Engineer: The target is an HPF/RaiA family ribosome-associated protein from an unclassified Flavobacterium, and the binder is a nanobody. I number both sequentially along the chains shown.
Target sequence: MEIITQFVRTNKNNTAQKLVTEKLELITKHFDWVIRANVIFKEDKVTYGKGKICEIILSCPGVLLFASADNESFEVAIAESIRDLEIQLHKRKSELQTF
Starting nanobody, our first template: QVQLQESGGGLVQAGGSLRLSCTASGRTFSKLSMGWFRQAPGKDREFVAAIDYNRGTTDNAGSVKGRFTISRDNAKNTVYLQMNSLKPEDTAVYYCAARPGSFEREEELYQYWGQGTQVTVSS

Here is the predicted structure of the unmutated complex.
């Protein structure tokens, strides 16, 4: 699976890039129909002490799966987006097996 | 997969108006933020306008503010760009683009693109 990472309005963060890559490879191991992941790390100025955003787009045949999370750190935003995608992956797998 | 098709381009005199349309295939249009970008000869592609998937919030580039209006019709899977008070510097290929989630100004954050429609504004 190809993984493309972008940093928008934030500095490049090798730790976040390595972490999201490891998590994505793990959760997609059993979903070989996932073609590509686009990961977007964004930083927005907010009043609540959050603003580390992780968006993940999974390109699959016939569908895009999308998750976004906003938290105090990229690590927490990654975990939230990954958890959301894991649910969506299982749901999509059930749909592909449905008759 | 989302396919985008622009229409409504053409030749118009300065001060005139055009309305661009972009029709999306697929059932996910209501979950997509839509944008218009343009590329003039010899220049980089630039942001023109965007409309959010959610409440229809819009954003316009400063160079077109007050002259261009973006709108959407989810029932027709269509986004529009109403271009008024056109100037020769508006001459460009206009591209429709789409992304999941909130709109962005950065073109690299848009996943789906149309083929473009030519707009030529003569003096």
């Amino acid at each position: 699976m190809e993984i493309i990472t972008q940093f928008v309005r934030t500095n490049k963060n090798n730790t976040a890039q390595k972490l999201v890559t490891e998590k994505l490879e793990l959760i997609t191991k059993h979903f070989d129909w996932v073609i590509r992941a686009n990961v977007i790390f964004k930083e927005d100025k907010v009043t609540y002490g959050k603003g580390k955003i992780c968006e993940i787009i999974l390109s699959c045949p016939g569908v895009l799966l999308f998750a976004s999370a906003d938290n105090e750190s990229f690590e927490v935003a990654i975990a939230e987006s990954i958890r959301d995608l894991e649910i969506q992956l299982h749901k999509r797998k059930s749909e592909l097996q449905t008759f | 997969q989302v396919q985008l098709q622009e229409s409504g381009g053409g030749l118009v005199q300065a001060g005139g108006s055009l309305r661009l349309s972009c029709t999306a295939s697929g059932r996910t249009f209501s979950k997509l933020s839509m944008g218009w970008f343009r590329q003039a000869p010899g220049k980089d592609r630039e942001f023109v306008a965007a409309i959010d998937y959610n409440r229809g919030t819009t954003d316009n580039a400063g160079s077109v503010k007050g002259r261009f209006t973006i709108s959407r019709d989810n029932a027709k899977n269509t986004v529009y760009l109403q271009m008024n008070s056109l100037k020769p510097e508006d001459t460009a290929v206009y591209y429709c683009a789409a992304r999941p989630g909130s709109f962005e100004r950065e073109e690299e954050l848009y996943q789906y693109w149309g083929q473009g429609t030519q707009v030529t504004v003569s003096s």
Where does the nanobody sit?

Analyst: Its CDR3 lies across strands of the target carrying Gln6, Val8, Asn38, Ile40, Lys42, Glu55, Ile57, Cys60, Leu64 and Phe66, with Arg9 and Gly62 in nearby loops. One part is greasy, the other charged. On the binder, Arg99 forms a salt bridge with target Glu55, though it also sits near target Lys42, a like charge. Binder Glu104 pairs with target Arg9 and Lys42, despite having Glu55 nearby, and binder Glu106 also pairs with Arg9. Binder Pro100, Leu109, Gln111 and Tyr112 cover the greasy part. All of this, structures and binding effects alike, is computed, not measured. A substitution enters the template only if predicted binding improves.

Engineer: The first round changes Gly101 to Pro, in CDR3 beside Pro100. What happens?

Analyst: Predicted affinity decreases sharply, so the template stands. Gly101 makes only marginal contact with target Phe66, so little direct contact is at stake. The model gives no reliable placement for Pro101. Proline is far more rigid than glycine, which may not suit the loop here.

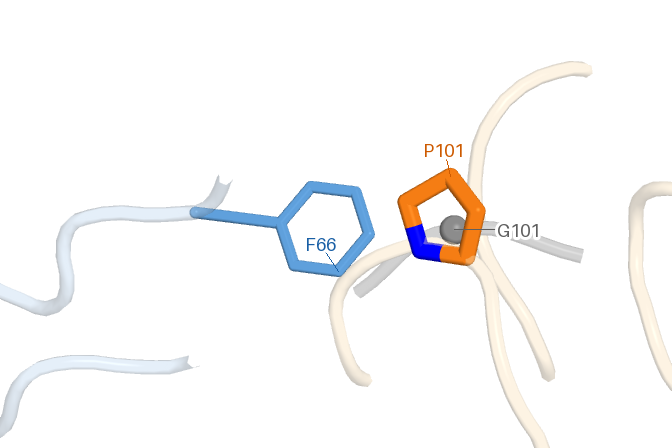
Gly101 to Pro near target Phe66, with the old side chain in gray, the new one in orange and target residues in blue. Each close-up shows one of several predicted models, with close polar atoms joined by dashes; a bond that most other predictions lack is treated as absent in the text.

Engineer: Next, Arg99 to Lys, also in CDR3. The positive charge is kept. Is that enough?

Analyst: It is not: predicted binding is strongly reduced. In the template, Arg99 holds target Glu55 in a salt bridge while tolerating Lys42 nearby. With Lys99 the pose is too uncertain to read contacts from. Charge alone evidently doesn't replace arginine; its larger, flatter charged group may matter.

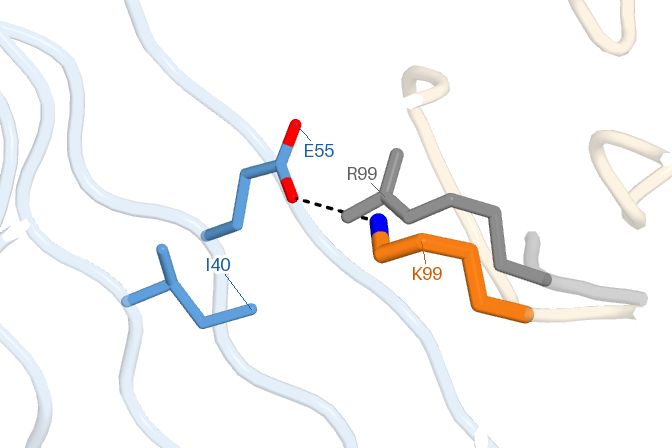
Arg99 to Lys, shown with target Ile40 and Glu55.

Engineer: This round takes Glu108 to Ser, further along CDR3. How does the smaller, uncharged side chain do?

Analyst: Predicted affinity increases, and Ser108 joins the template. Glu108 has only slight contact with target Gln6, whereas Ser108 hydrogen-bonds to it. A small polar residue plausibly suits this polar neighbor better. Elsewhere, Gln111 now also reaches target Leu64, while Glu106 loses its salt bridge with target Arg9, a loss the design evidently tolerates.

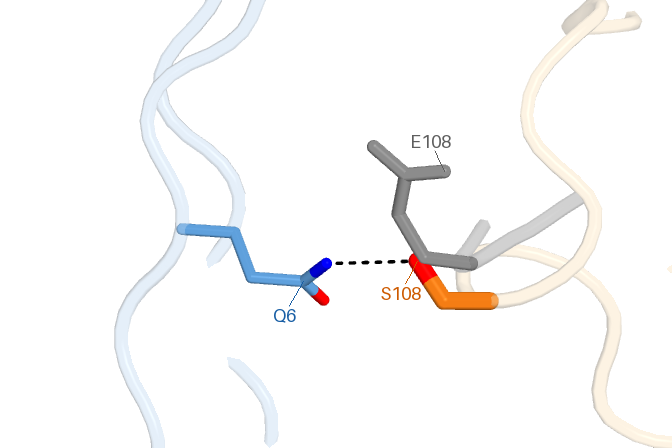
Glu108 to Ser beside target Gln6.

Engineer: Now three CDR3 substitutions together: Arg99 to His, Glu104 to Trp and Gln111 to Met.

Analyst: Predicted binding is reduced, and the nanobody settles in a different pose. His99 gives up the salt bridge with target Glu55 and lies against Ile57 and Phe66. Trp104 swaps its salt bridges with Arg9 and Lys42 for contact with Gln6, Asn38, Ile40 and Ile57. Met111 keeps Leu64 but not Ile57. Added greasy contact may not repay the lost charge pairs, though the round can't separate the three changes.

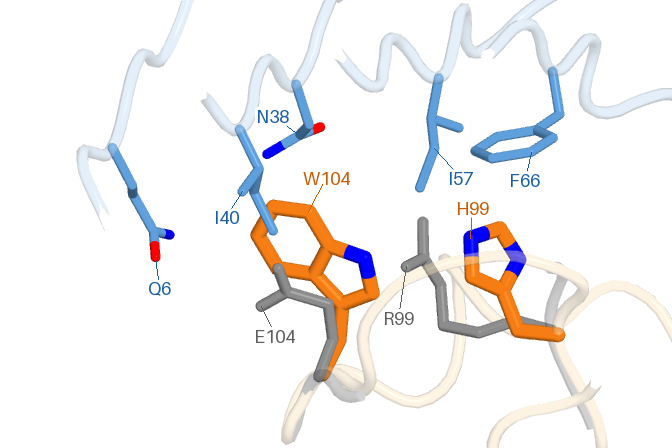
Glu104 to Trp and Arg99 to His, with the old binder laid onto the new pose and target Gln6, Asn38, Ile40, Ile57 and Phe66 drawn.

Engineer: Take position 104 alone, then: Glu104 to Val.

Analyst: Predicted affinity falls a long way. Glu104 bridges two positive target residues, Arg9 and Lys42. Valine has no charge to offer either, which probably explains the drop, although the new pose is too unsure to show what replaces those contacts.

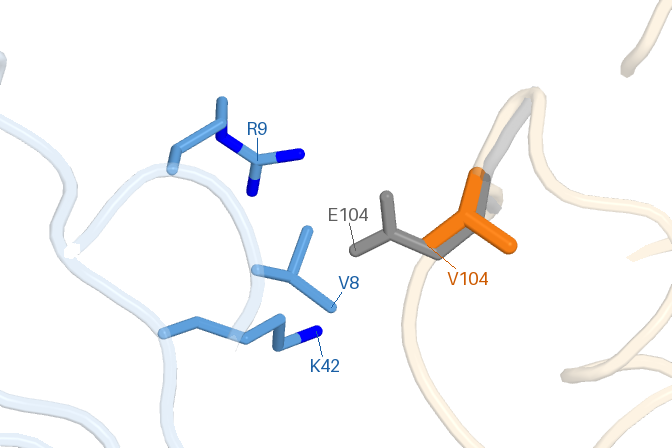
Glu104 to Val, laid onto the earlier design's pose, with target Val8, Arg9 and Lys42.

Engineer: Another triple in CDR3: Arg99 to Tyr, Pro100 to Glu and Ser108 to Asn. Does the template change?

Analyst: No, predicted binding is much reduced. At stake are the Arg99 salt bridge with target Glu55, the Pro100 contact with Ile57 and Phe66, and the Ser108 hydrogen bond to Gln6. No dependable pose shows which survive. Tyr99 lacks the positive charge, and Glu100 would put a negative one against a greasy patch; either could hurt, and the round doesn't say which does.

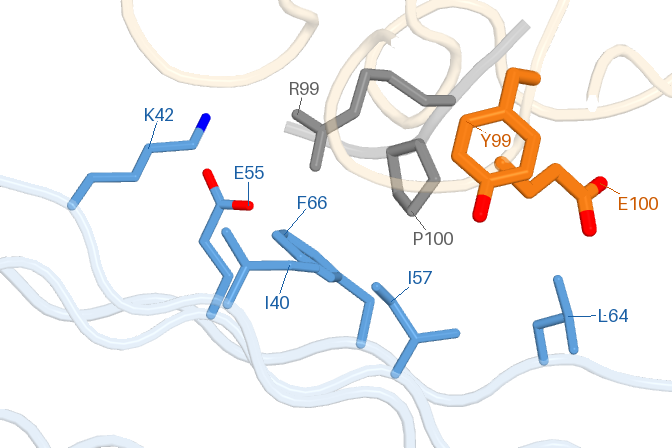
Arg99 to Tyr and Pro100 to Glu, with target Ile40, Lys42, Glu55, Ile57, Leu64 and Phe66.

Engineer: Then Arg99 to Phe, Ser108 to Asp and Tyr112 to Asn, with Tyr112 near the end of CDR3.

Analyst: Predicted affinity again decreases heavily. Phe99 cannot make the salt bridge Arg99 has with target Glu55, and Asn112 is a smaller, more polar stand-in for the tyrosine that covers Leu64. Asp108 replaces the serine bonded to Gln6. The model is unsure of the resulting pose, so the blame stays shared.

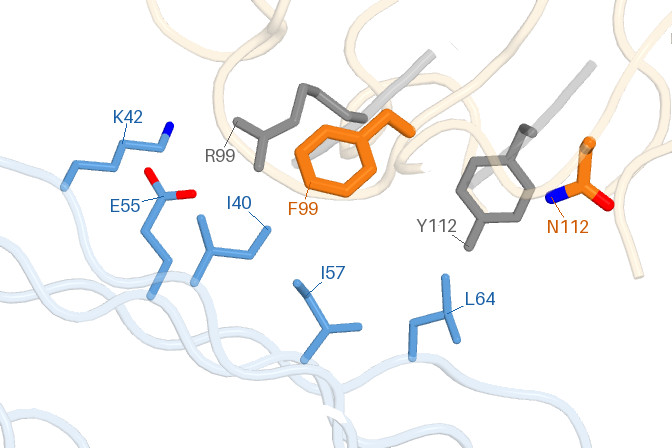
Arg99 to Phe and Tyr112 to Asn, with target Ile40, Lys42, Glu55, Ile57 and Leu64.

Engineer: Back to a single substitution: Glu104 to Ser. It's polar, at least.

Analyst: Polarity doesn't rescue it; predicted binding drops steeply. Serine can hydrogen-bond, but it lacks the negative charge with which Glu104 pairs with target Arg9 and Lys42. That missing charge is the likely reason, with the caveat that Ser104 has no trustworthy placement.

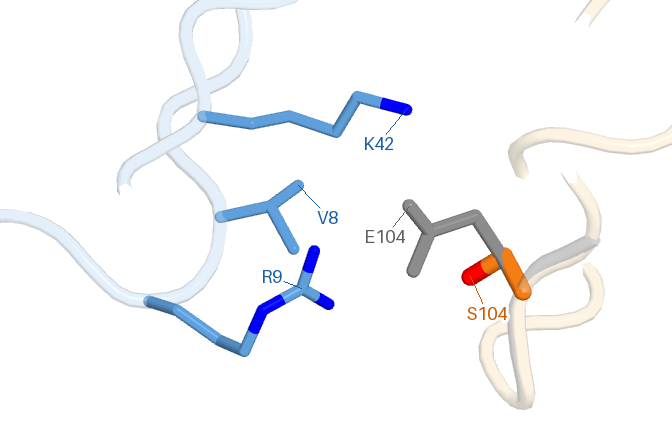
Glu104 to Ser, laid onto the earlier design's pose, with target Val8, Arg9 and Lys42.

Engineer: And its neighbor, Arg105 to Glu? That reverses a charge.

Analyst: Predicted binding is essentially unchanged, so the template keeps Arg105. Neither the arginine nor the glutamate makes a lasting contact with the target, which fits the flat result: this CDR3 position appears to point away from the interface.

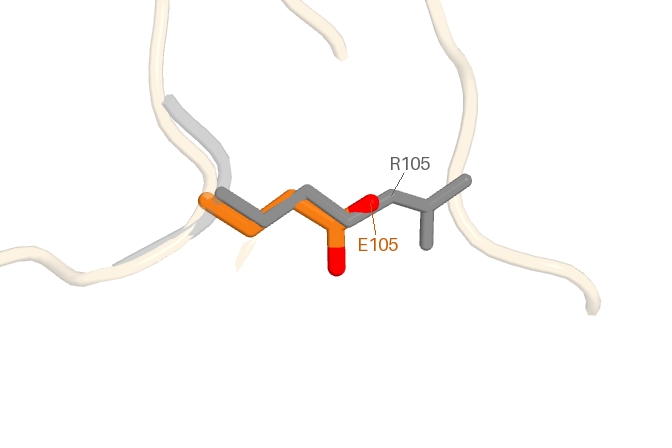
Arg105 to Glu, where no target residue is close enough to be drawn.

Engineer: At 104 again, Glu104 to Tyr offers size, an aromatic ring and a hydroxyl.

Analyst: Predicted affinity is far lower. None of those features supplies the negative charge facing target Arg9 and Lys42, the simplest explanation for the loss. The contacts of Tyr104 itself can't be read with any confidence.

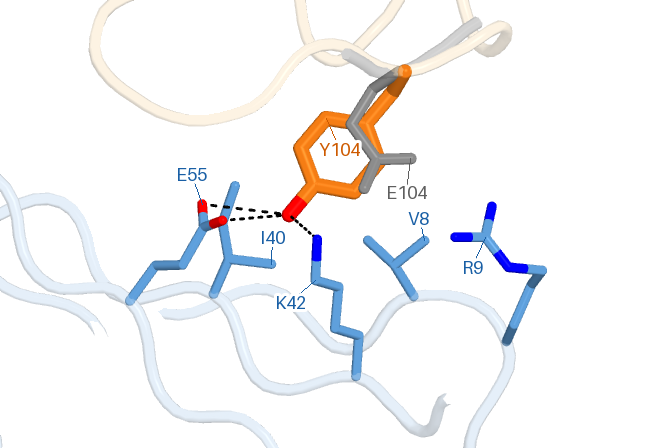
Glu104 to Tyr, with target Val8, Arg9, Ile40, Lys42 and Glu55.

Engineer: Glu104 to Trp appeared earlier in a triple. How does it fare alone?

Analyst: Badly: predicted binding is strongly reduced, a bigger drop than the triple shows. Trp104 again forfeits the charge that pairs with target Arg9 and Lys42. The triple finds a different pose with tryptophan against the strands; alone, the substitution gives no settled pose, so the contacts don't explain the gap between the two rounds.

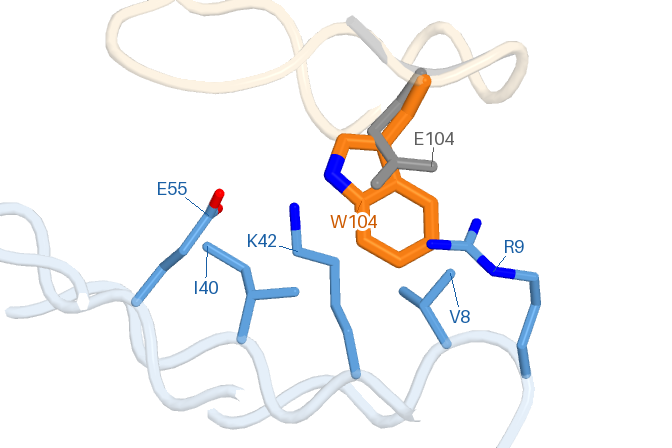
Glu104 to Trp, laid onto the earlier design's pose, with target Val8, Arg9, Ile40, Lys42 and Glu55.

Engineer: Now Asn54 to Gly in CDR2, with Pro100 to Phe and Ser108 to Glu in CDR3.

Analyst: Predicted affinity decreases. Phe100 keeps the contacts of Pro100 with target Ile57 and Phe66 and adds Leu64, so greasy contact there grows. Yet Glu108 loses the serine's hydrogen bond to Gln6, merely grazing Gln6 and Val8, and Gln111 lets go of Leu64. Position 54 has no steady contact before or after. The losses may outweigh the gain, but the round can't isolate a cause.

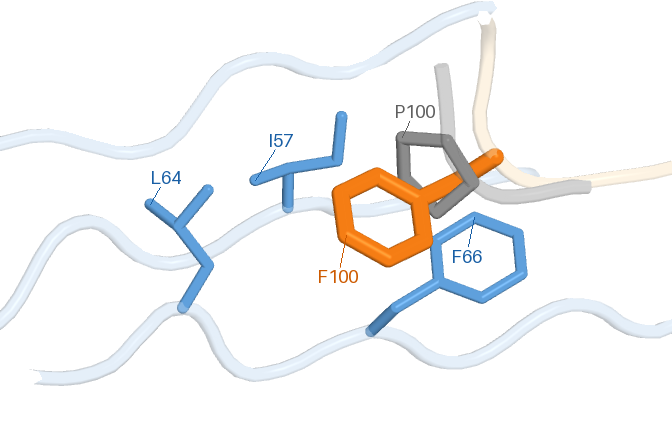
Pro100 to Phe, with target Ile57, Leu64 and Phe66.

Engineer: One more at 104: Glu104 to Ile.

Analyst: Predicted binding is much worse. Isoleucine is greasy and uncharged, so it cannot replace the salt bridges to target Arg9 and Lys42, which likely accounts for the drop. As with the other single changes here, the pose is left unresolved.

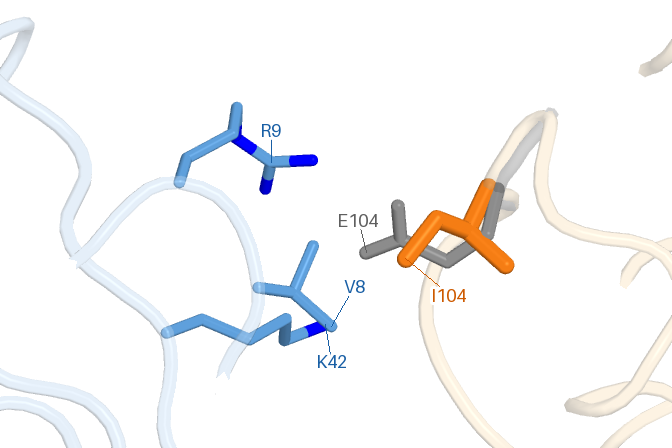
Glu104 to Ile, laid onto the earlier design's pose, with target Val8, Arg9 and Lys42.

Engineer: What of Ser108 to Leu, Leu109 to Pro and Tyr112 to Ser, all in CDR3?

Analyst: Predicted affinity decreases greatly, this time with contacts to inspect. Leu108 still hydrogen-bonds to target Gln6, but through its backbone. Pro109 has only faint contact with Gln6 and Val8, where Leu109 covers Val8 and Ile40. Ser112 no longer reaches Leu64, and Gln111 loses that residue too. The shrinking greasy contact probably contributes, without singling out one substitution.

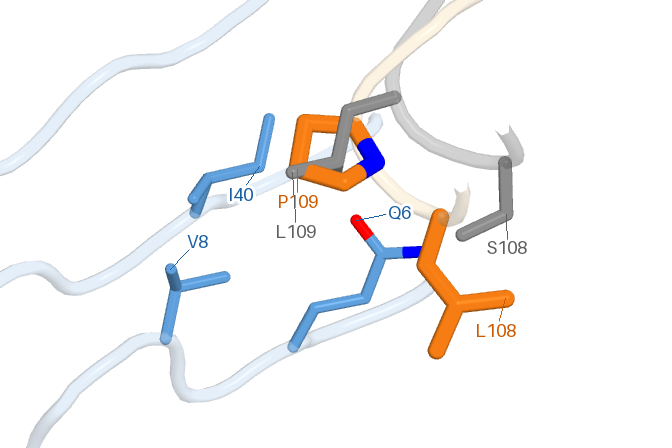
Leu109 to Pro and Ser108 to Leu, with target Gln6, Val8 and Ile40.

Engineer: Next, Arg27 to Ala in CDR1, joined by Gly101 to Lys and Leu109 to Ala in CDR3.

Analyst: Predicted binding is sharply reduced. Arg27 and Gly101 make only slight contact, with target Val63 and Phe66 respectively, while Leu109 lies on Val8 and Ile40. Ala109 offers less greasy surface, and Lys101 puts a long charged chain where there was none. Either might hurt, but the variant's pose is too doubtful to decide.

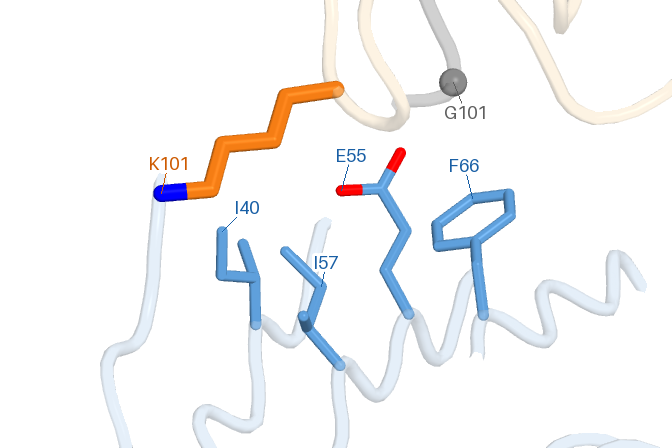
Gly101 to Lys, with target Ile40, Glu55, Ile57 and Phe66.

Engineer: And Gly101 to Val, by itself?

Analyst: A large decrease in predicted affinity. Valine could in principle add greasy contact near target Phe66, but no reliable pose shows it doing so. Like proline, valine is bulkier and less flexible than glycine, so the loop may need glycine's freedom or small size here.

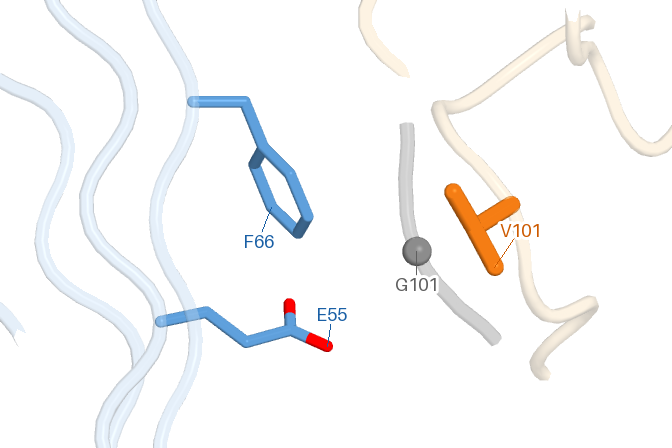
Gly101 to Val, with target Glu55 and Phe66.

Engineer: This round combines Thr28 to Asp in CDR1 with Leu109 to Thr and Gln111 to Ile in CDR3.

Analyst: Predicted binding is improved, and all three enter the template. Thr109 keeps contact with target Ile40 but gives up Val8. Ile111 still covers Ile57 and Leu64, as Gln111 does, and a greasy side chain plausibly suits those greasy neighbors better. Position 28 has no steady contact either way. The gain belongs to the set, since no round separates its members.

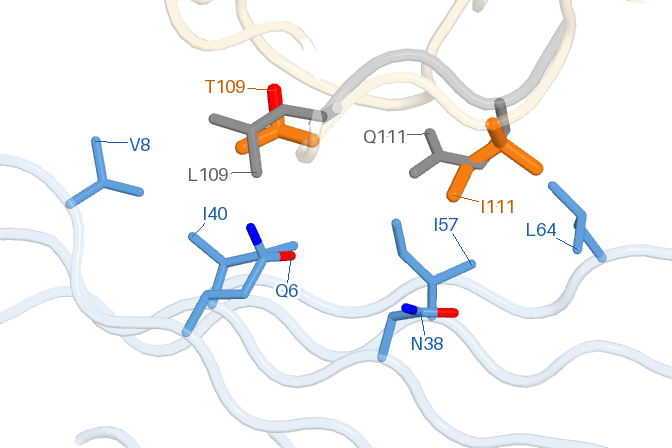
Gln111 to Ile and Leu109 to Thr, with target Gln6, Val8, Asn38, Ile40, Ile57 and Leu64.

Engineer: On that new template, Pro100 to Trp, Ser108 to Phe and Ile111 to Leu. More greasy surface all round?

Analyst: More surface, but predicted affinity decreases markedly. The template has Pro100 on target Ile57 and Phe66, Ser108 bonded to Gln6, and Ile111 on Ile57 and Leu64. Phe108 cannot offer serine's side-chain hydrogen bond, and Trp100 is much bulkier than proline. Either may be to blame; the pose isn't certain enough to tell.

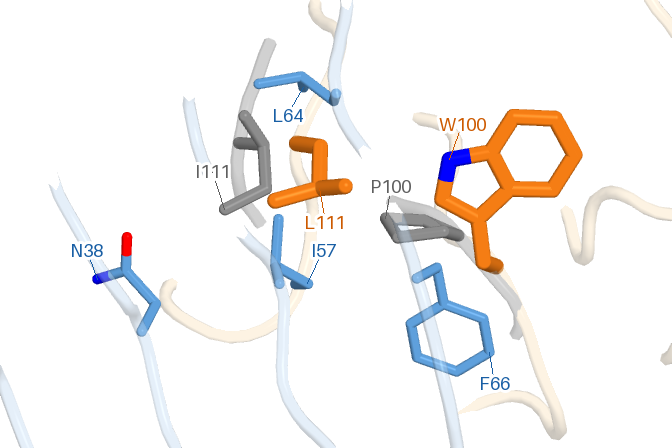
Ile111 to Leu and Pro100 to Trp, with target Asn38, Ile57, Leu64 and Phe66.

Engineer: Then Arg99 to Ser, Ser102 to Phe and Tyr112 to Trp, again in CDR3.

Analyst: Predicted binding is far weaker, and the template holds. Ser99 has no charge for the salt bridge with target Glu55, a plausible cause. Ser102 only brushes Glu55, and Tyr112 covers Leu64; what Phe102 and Trp112 do instead is unclear, because the model settles on no firm pose.

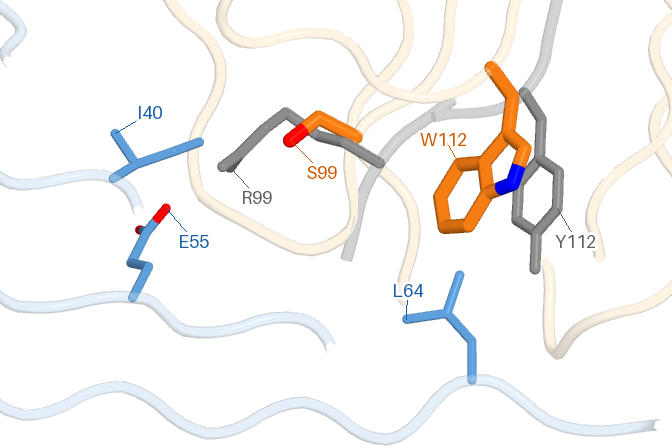
Arg99 to Ser and Tyr112 to Trp, with target Ile40, Glu55 and Leu64.

Engineer: Which design ends up best?

Analyst: The template from the Thr28, Leu109 and Gln111 round, which also carries Ser108. Its predicted affinity is far better than the starting design's, though its modelled interface merits only moderate confidence.
Best design: QVQLQESGGGLVQAGGSLRLSCTASGRDFSKLSMGWFRQAPGKDREFVAAIDYNRGTTDNAGSVKGRFTISRDNAKNTVYLQMNSLKPEDTAVYYCAARPGSFEREESTYIYWGQGTQVTVSS

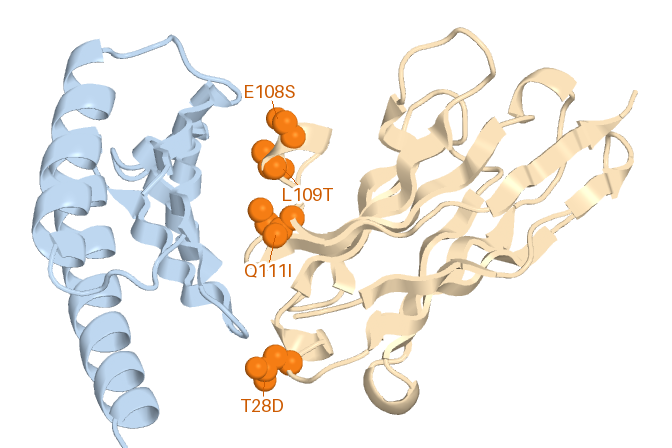
The whole final complex, with the target in pale blue, the binder in pale orange and the side chains that differ from the start as orange spheres.

Engineer: So what does this target want from a binder?

Analyst: The predictions favor a CDR3 that matches charge with charge and grease with grease. At 104, keep glutamate for target Arg9 and Lys42: valine, serine, tyrosine, tryptophan and isoleucine each fail alone. At 99, keep arginine for Glu55; even lysine falls well short, and the other replacements appear only in losing combinations. Leave 101 as glycine, since proline and valine both cost dearly on their own.

At 108, serine beside Gln6 is favored over glutamate; the other residues tried there come only in losing sets, so their own effects are unknown. Around Ile57, Leu64 and Phe66, the best design uses Pro100, Ile111 and Tyr112. Isoleucine at 111 and threonine at 109, near Ile40, arrive together, so their separate merits remain open, as do those of the alternatives at 100 and 112. Position 105 seems free to vary. Above all, avoid trading the salt bridges for greasy bulk: the predictions don't reward it here.